# Nanobody mutations against a Lactobacillales abortive infection family protein

The target is an abortive infection family protein from Lactobacillales, possibly a single domain of it.

Target sequence: MEKQIEFIEKSIENSPADAIGKSKELIESCFKYILDELGIKYSNKVTIQELRKLVFIELNIDSKDNLSAQTNNEIKKILSSLNQIVDGINNLRNEKGVGHGKGKKFKELPARYAYLVASSSATLVRFVWDTYEFLYPDNK

Starting nanobody, numbered sequentially along the chain: QVQLVESGGGLVQAEGSLRLSCLVSGDILSHASVGWYRQAPGKQREFVARILRLGILLYADSVRGRFTISKDNSKKTLYLQMGSLQPEDTAVYYCRLIGDEPYWGQGTQVTVSS

A model of the two together, with the target as the first chain:
């Protein structure tokens, strides 16, 4: 996982669109790995939003469904922002990433926004992975 | 603050049945991922069964079809119904609750005689 993050960050200057696509793939891979380890099944047509929902609910980091009724409202806002990061990266990948049918006609984003996407994805994945390891430290 | 108290273990003959219970303190059973693990002598602790927060029931392959996990939120109790028990099921069985933090019970011994 850390090696994938480093690769994404190093590729930004050469191809911001590639970095966005790889960031989405990183998130999906993290979510699928966790679901597989927990024995949660998902469709071969699963969306990143469906993967996020399954993972966030099960790890108790979904902004709407939290274990504690006393959860701080500011923490709920932060968790809701993770949802927006996933959604935004997905929408950018569908419109501006590589592998879409749009080809080279599409205007690429400035590199600083690809850095934002890659950094946000790394932060999200690190948090999700650390939460998974905290809750399931020695088994699936 | 959260306490897990297992009960229902004991000695049983092969092909017999036992029902384990885990009483959960507080109002967290309905919102947590819960399950059962076991540890046989000289072995690592292993997964037996789980009820995910999503309500999905999961079983280890070794117990599928023989064990049934369930819970009763009004009684704050997690259950494991164990049937067709074999000597290989001999272990200490632990209740596990995963809320904001993971918790373990103290364990209850199950011994299956041949």
């Amino acid at each position: 996982m850390e090696k994938q993050i480093e690769f994404i960050e190093k590729s930004i200057e050469n191809s911001p669109a590639d970095a966005i696509g790889k960031s989405k793939e990183l998130i999906e891979s993290c979510f699928k790995y966790i679901l597989d380890e927990l024995g949660i099944k998902y469709s071969n047509k699963v969306t990143i939003q469906e993967l996020r929902k399954l993972v966030f609910i099960e790890l108790n980091i979904d902004s709407k469904d939290n274990l504690s009724a006393q959860t701080n409202n500011e923490i709920k806002k932060i968790l809701s922002s993770l949802n927006q990061i996933v959604d935004g990266i997905n929408n950018l990948r569908n419109e501006k990433g590589v592998g879409h049918g749009k080809g080279k006609k599409f205007k690429e984003l400035p590199a600083r926004y690809a850095y934002l996407v890659a950094s946000s994805s790394a932060t999200l994945v690190r948090f999700v992975w650390d939460t998974y390891e905290f809750l399931y430290p020695d088994n699936k | 603050q959260v306490q897990l108290v297992e009960s229902g273990g004991g000695l049983v003959q092969a092909e017999g049945s036992l029902r384990l219970s885990c009483l959960v303190s507080g109002d967290i059973l309905s919102h947590a991922s819960v399950g059962w693990y076991r540890q046989a002598p000289g072995k690592q602790r292993e997964f037996v069964a789980r009820i995910l927060r999503l309500g999905i029931l999961l079983y280890a392959d070794s117990v599928r079809g023989r064990f049934t996990i369930s819970k009763d939120n009004s009684k704050k109790t997690l259950y494991l119904q164990m049937g067709s028990l074999q000597p290989e099921d001999t272990a200490v069985y632990y209740c596990r609750l995963i809320g904001d933090e993971p918790y373990w019970g103290q364990g209850t011994q199950v011994t299956v005689s041949s």

All structures and binding effects here are computed predictions, not measurements.

## L52T/I98N/E101L

L52T/I98N/E101L is predicted to bind worse than the starting design, which stays the lead. Originally, CDR2's Leu52 packs against target Ile40 and Glu58, while CDR3's Ile98 meets target Leu135 and Tyr136 and its Glu101 meets target Phe134. The variant has no reliable pose, but making two hydrophobic contacts polar is a plausible cause.

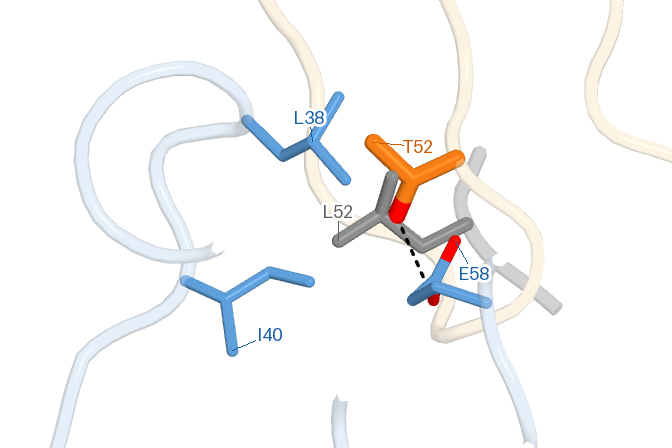
L52T near target Leu38, Ile40 and Glu58, with the old side chain gray, the new one orange and target residues blue. The close-ups each come from a single predicted structure, whose polar contacts are dashed; some don't hold up in repeat predictions, and the text doesn't count them.

## R50E/I98L/P102E

R50E/I98L/P102E is predicted to impair binding severely. In the lead, CDR2's Arg50 lies against target Tyr136, and CDR3's Pro102 against target Phe134 and Leu135. No convincing complex emerges. The new carboxylates may suit these largely nonpolar neighbours poorly, though reshaping binder Ile98 could also contribute.

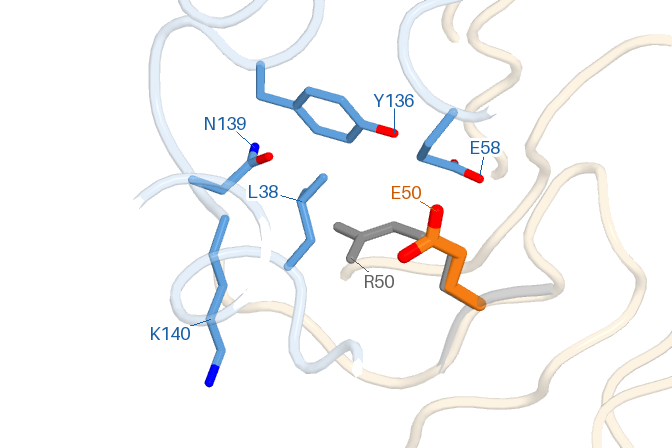
R50E overlaid on the earlier design's pose, near target Glu58, Tyr136 and Asn139.

## R50D/P102V

R50D/P102V is expected to be a weaker binder, again with an uncertain pose. Binder residue 102 stays hydrophobic this time but loses proline's backbone constraint. A short, negative aspartate also seems unlikely to replace the binder's Arg50 against target Tyr136.

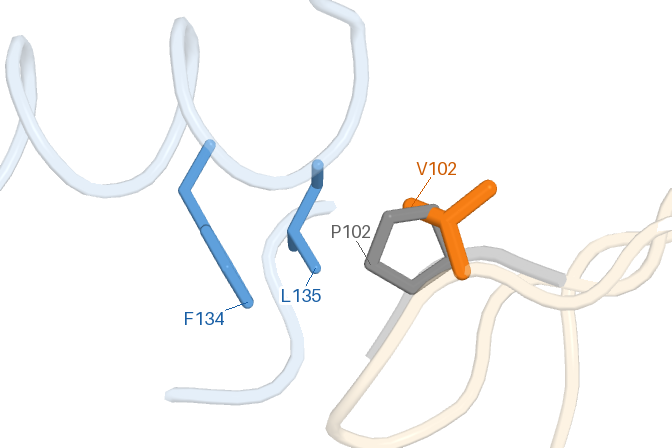
P102V beside target Phe134 and Leu135.

## H31R/I98V/G99L

H31R/I98V/G99L is predicted to improve binding and becomes the current lead. In CDR3, Gly99 only grazes the target, whereas Leu99 packs against target Leu67. CDR1's Arg31 touches that same leucine, as histidine did, and binder Val98 keeps target Leu135 while giving up Tyr136. The added hydrophobic contact is an attractive explanation, but it is not tested alone.

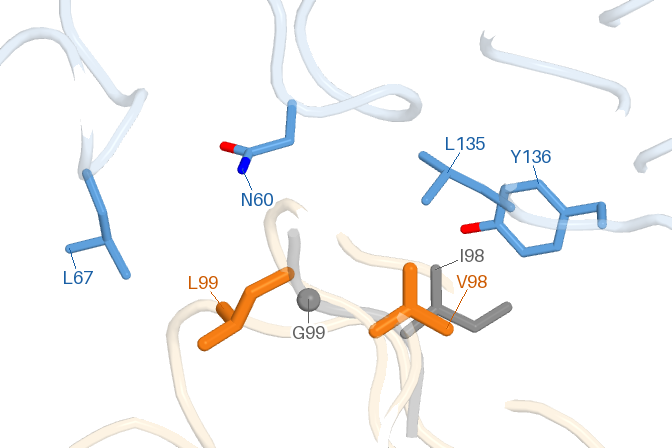
G99L and I98V near target Asn60, Leu67, Leu135 and Tyr136.

## R53T/E101R

This pair is predicted to bind worse than the current lead. CDR2's Thr53 keeps a backbone hydrogen bond to target Glu58, but trades arginine's hydrogen bond to the target Ile57 backbone for packing, and no longer packs on target Glu58 or Asn60. Binder Arg101 still rests on target Phe134, and binder Leu99 gains a backbone hydrogen bond to target Asn60. These mixed changes leave the cause unclear.

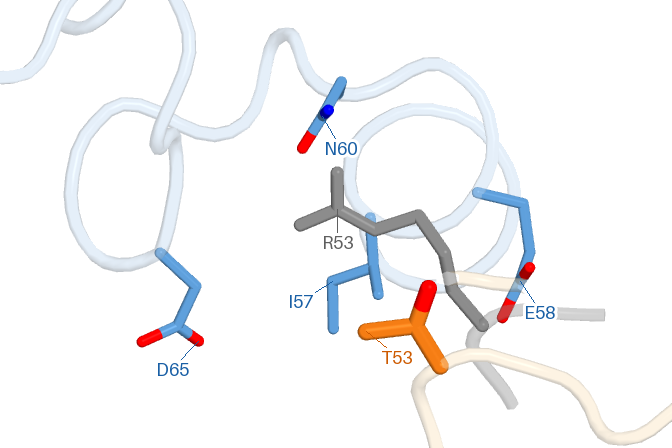
R53T near target Ile57, Glu58 and Asn60.

## R31G/L99Y

R31G/L99Y is predicted to impair binding. Binder Tyr99 packs on target Leu67 as leucine did, but Gly31 hardly reaches it. Removing a CDR1 side chain may cost packing and loosen the loop, or tyrosine may simply fit less well.

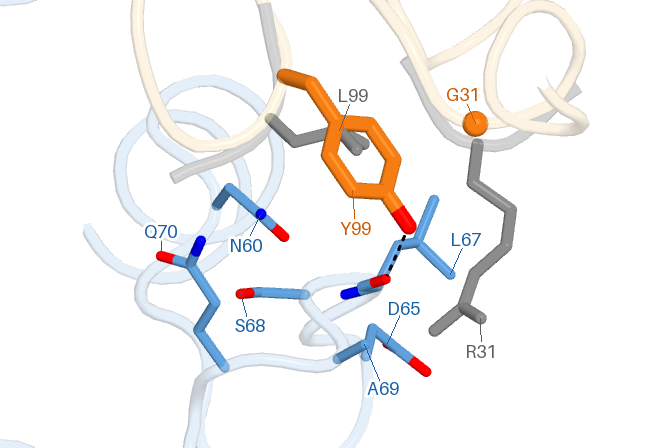
L99Y and R31G around target Asn60, Leu67 and Ser68.

## R53T/L58N

R53T/L58N is expected to be a stronger binder, and both mutations join the lead. CDR2's Asn58 hydrogen-bonds to the backbone of target Leu38, where leucine only packed. Binder Thr53 retains just its backbone bond to target Glu58. Since R53T fared worse with a different partner, the new amide bond is the likelier source of the gain.

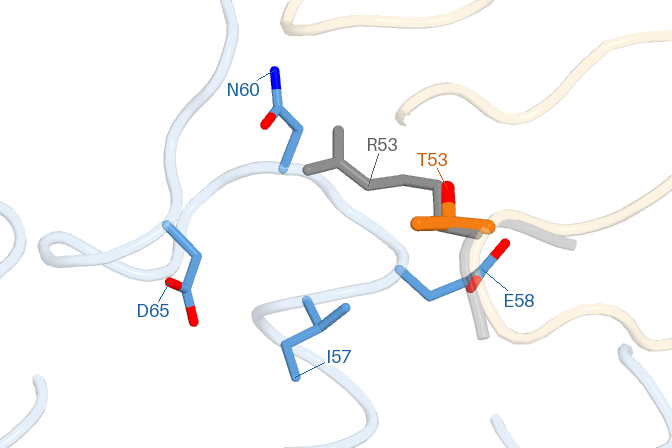
R53T beside target Ile57, Glu58 and Asn60.

## L52R/T53N/L54I/R96K

These mutations are predicted to bind far worse, with no dependable pose. In the current lead, binder Leu52 sits among target Leu38, Ile40, Glu58 and Tyr136, and binder Leu54 meets target Ile40, Leu54 and Ile57. Adding charge and changing branching here could disrupt CDR2 packing. Lysine may also fail to reproduce the hydrogen bond from CDR3's Arg96 to the target Leu135 backbone.

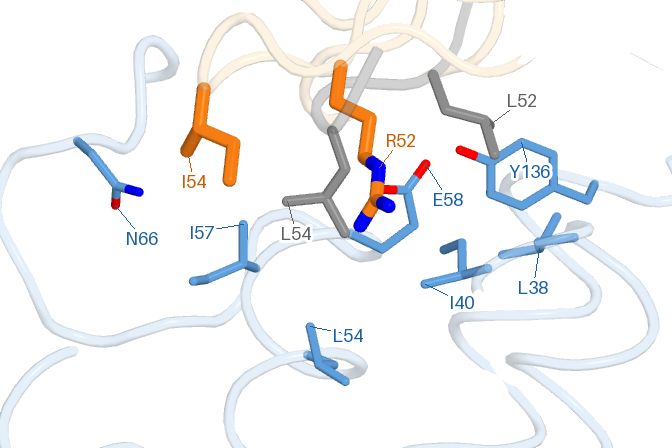
L52R and L54I among target Leu38, Ile40, Leu54, Ile57, Glu58 and Tyr136.

## L99F/D100N

Predicted binding is about unchanged with L99F/D100N, so neither mutation is kept. Binder Leu99 only brushes the target in the current lead, and phenylalanine does likewise. Binder Asn100 replaces aspartate's hydrogen bond to target Ser68 with a backbone bond to target Asn60, while binder Glu101 loses target Phe134. This stretch of CDR3 appears able to rearrange at little cost.

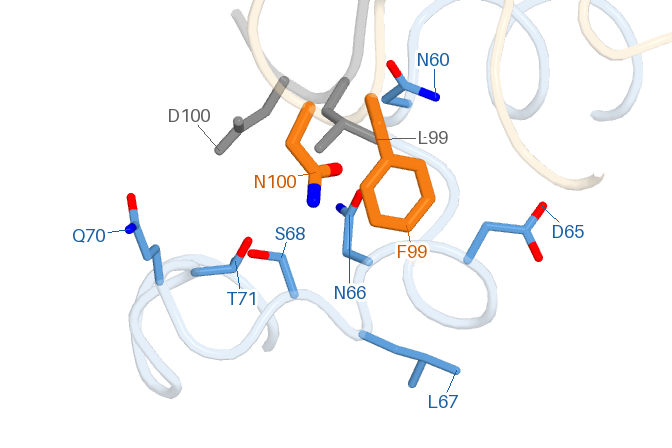
D100N and L99F near target Asn60, Leu67 and Ser68.

## R50Y/L52I/L99Q/E101V

This variant is expected to be a much weaker binder, and its placement is unresolved. The lead's Arg50 packs on target Tyr136, forms a salt bridge with target Asp138 and hydrogen-bonds to target Asn139. Tyrosine cannot supply that charge, and isoleucine may fit binder position 52 poorly. The effects of the CDR3 mutations cannot be separated out.

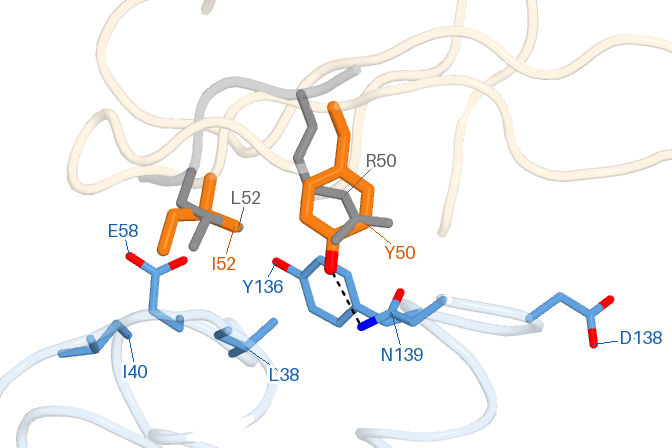
L52I and R50Y near target Leu38, Ile40, Tyr136, Asp138 and Asn139.

## L52S/I56P

L52S/I56P is predicted to impair binding heavily. Binder Ser52 still touches target Ile40 and hydrogen-bonds to target Glu58, but loses target Leu38 and Tyr136. In CDR2, Pro56 gives up isoleucine's contact with target Ile40 and only skims target Gly39. The new hydrogen bond apparently cannot make up for lost hydrophobic packing, and proline may also distort the loop.

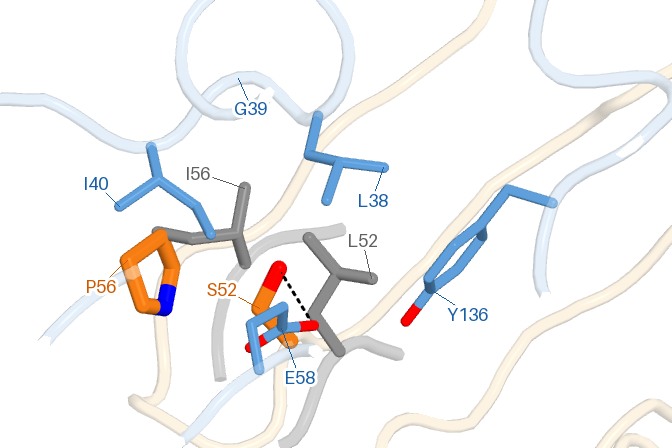
L52S and I56P near target Leu38, Gly39, Ile40, Glu58 and Tyr136.

## S33F/L54Y/V98W/P102W

This set is predicted to bind much worse and yields no trustworthy pose. Phenylalanine cannot make the hydrogen bond from CDR1's Ser33 to target Tyr136. The other mutations put large rings where smaller binder side chains already meet the target, including at its Ile57, Leu135 and Phe134, so crowding is a reasonable guess.

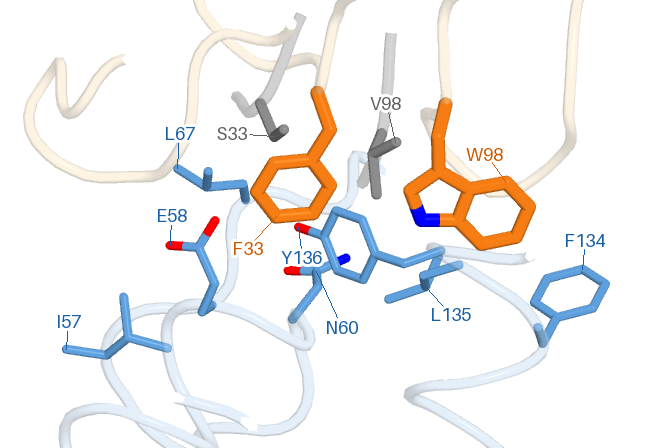
S33F and V98W near target Glu58, Phe134, Leu135 and Tyr136.

## S33Q/Y103F

S33Q/Y103F is expected to be a weaker binder. The longer binder Gln33 hydrogen-bonds to the backbone of target Glu58 instead of to target Tyr136. CDR3 position 103 has no stable target contact with either ring, which suggests that the lost serine bond matters, although an indirect effect of Y103F is possible.

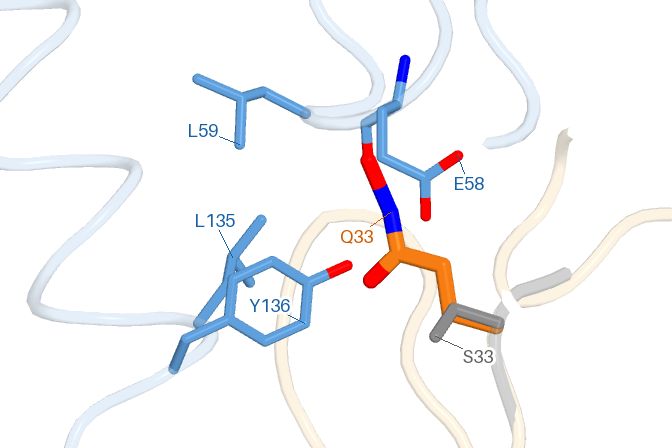
S33Q near target Glu58 and Tyr136.

## L52Q/L99F

L52Q/L99F is predicted to bind far worse, and no credible complex is found. L99F was tolerated alongside D100N, so suspicion falls on binder Gln52, which puts a polar amide where leucine packed against target Leu38, Ile40 and Tyr136.

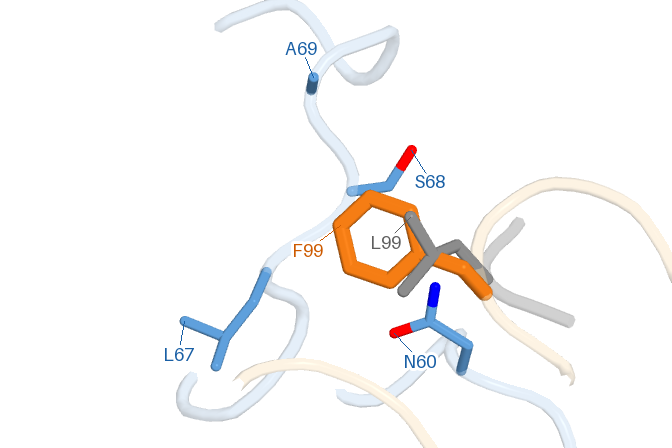
L99F near target Asn60, Leu67 and Ser68.

## R50K/L52V/I56V

R50K/L52V/I56V is predicted to impair binding sharply. Binder Lys50 keeps target Tyr136 but loses the bonds to target Asp138 and Asn139, so positive charge alone seems insufficient. Binder Val52 no longer reaches target Leu38 or Tyr136, whereas binder Val56 still packs on target Ile40 and adds Gly39. Framework Tyr37 leaves target Asp138 and, along with framework Phe47, contacts target Lys140, evidently without compensating.

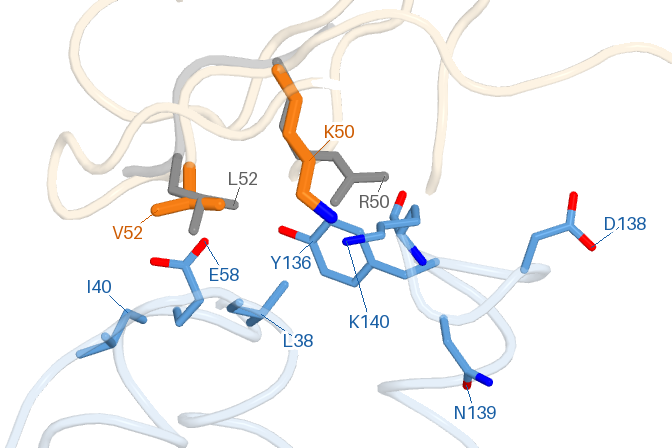
L52V and R50K near target Leu38, Ile40, Tyr136, Asp138, Asn139 and Lys140.

## T53I/N58T/L99F/E101G

This combination is predicted to bind worse. Binder Thr58 packs on target Gly39 but lacks asparagine's bond to the target Leu38 backbone, and binder Gly101 nearly loses target Phe134. Elsewhere, binder Leu52 loses target Tyr136 and binder Leu54 loses target Ile40.

There are gains too: binder Ile53 packs on target Ile57 and Glu58, binder Phe99 on target Asn60, Leu67 and Ser68, and binder Arg96 forms a salt bridge with target Asp138. The lost contacts may simply matter more.

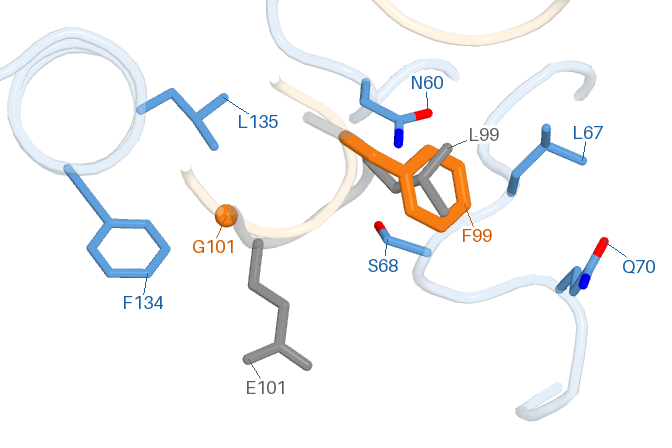
L99F and E101G near target Asn60, Leu67, Ser68, Phe134 and Leu135.

## R31K/I56V/L57I/E101R

R31K/I56V/L57I/E101R is predicted to improve binding and becomes the lead. Binder Lys31 still only grazes target Leu67, binder Val56 keeps target Ile40, and binder Arg101 keeps target Phe134. CDR2 position 57 has no lasting target contact before or after. The contacts do not explain the gain, and both I56V and E101R also occur in variants that fared worse.

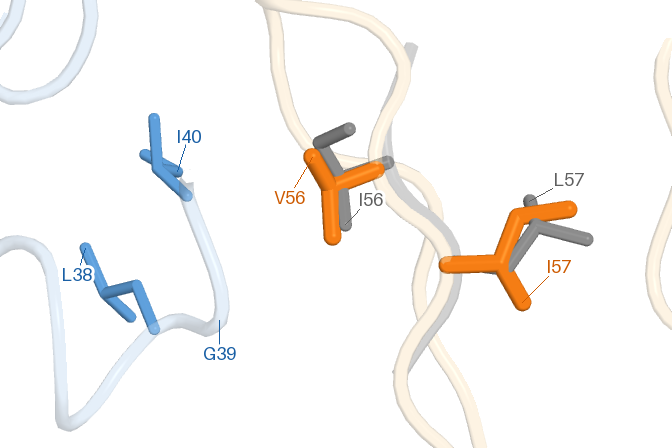
I56V and L57I near target Leu38, Gly39 and Ile40.

## The resulting design

The best design overall carries H31K/R53T/I56V/L57I/L58N/I98V/G99L/E101R. It is predicted to bind far better than the starting nanobody, with a confidently modelled interface.

Final sequence: QVQLVESGGGLVQAEGSLRLSCLVSGDILSKASVGWYRQAPGKQREFVARILTLGVINYADSVRGRFTISKDNSKKTLYLQMGSLQPEDTAVYYCRLVLDRPYWGQGTQVTVSS

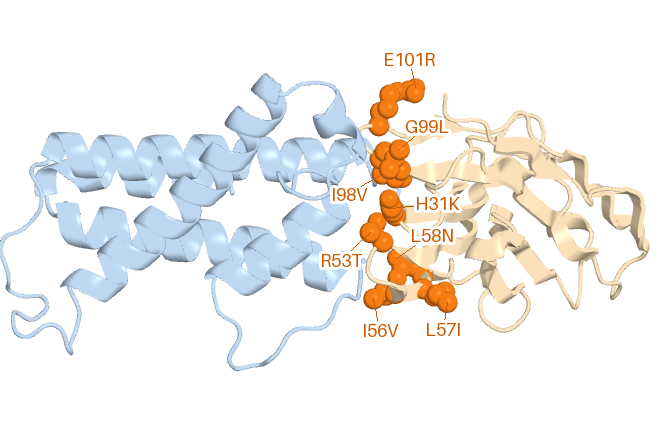
The final complex, with the target pale blue, the binder pale orange and side chains that differ from the start as orange spheres.

## What this target wants from a binder

The predictions favor a hydrophobic CDR2 core, with binder Leu52 among target Leu38, Ile40, Glu58 and Tyr136, binder Leu54 against target Ile40, Leu54 and Ile57, and valine or isoleucine at binder position 56. Every variant replacing Leu52 fares worse, though none changes it alone.

Around that core, they favor specific polar partners on the binder: Ser33 for target Tyr136, Arg50 for target Tyr136 and Asn139, Asn58 for the target Leu38 backbone, and Arg96 for the target Leu135 backbone. Binder position 53 bonds to target Glu58 through its backbone and can manage with threonine.

In CDR3, the favored arrangement puts compact Val98 on target Leu135, Pro102 on target Phe134 and Leu99 near target Leu67. Binder positions 99 to 101 look more forgiving, with either glutamate or arginine at 101 packing on target Phe134.

The predictions argue against replacing binder Arg50 or Leu52, even conservatively, lengthening Ser33, or loading the interface with several large aromatics at once. Because every variant combines mutations, these position-by-position preferences remain inferences.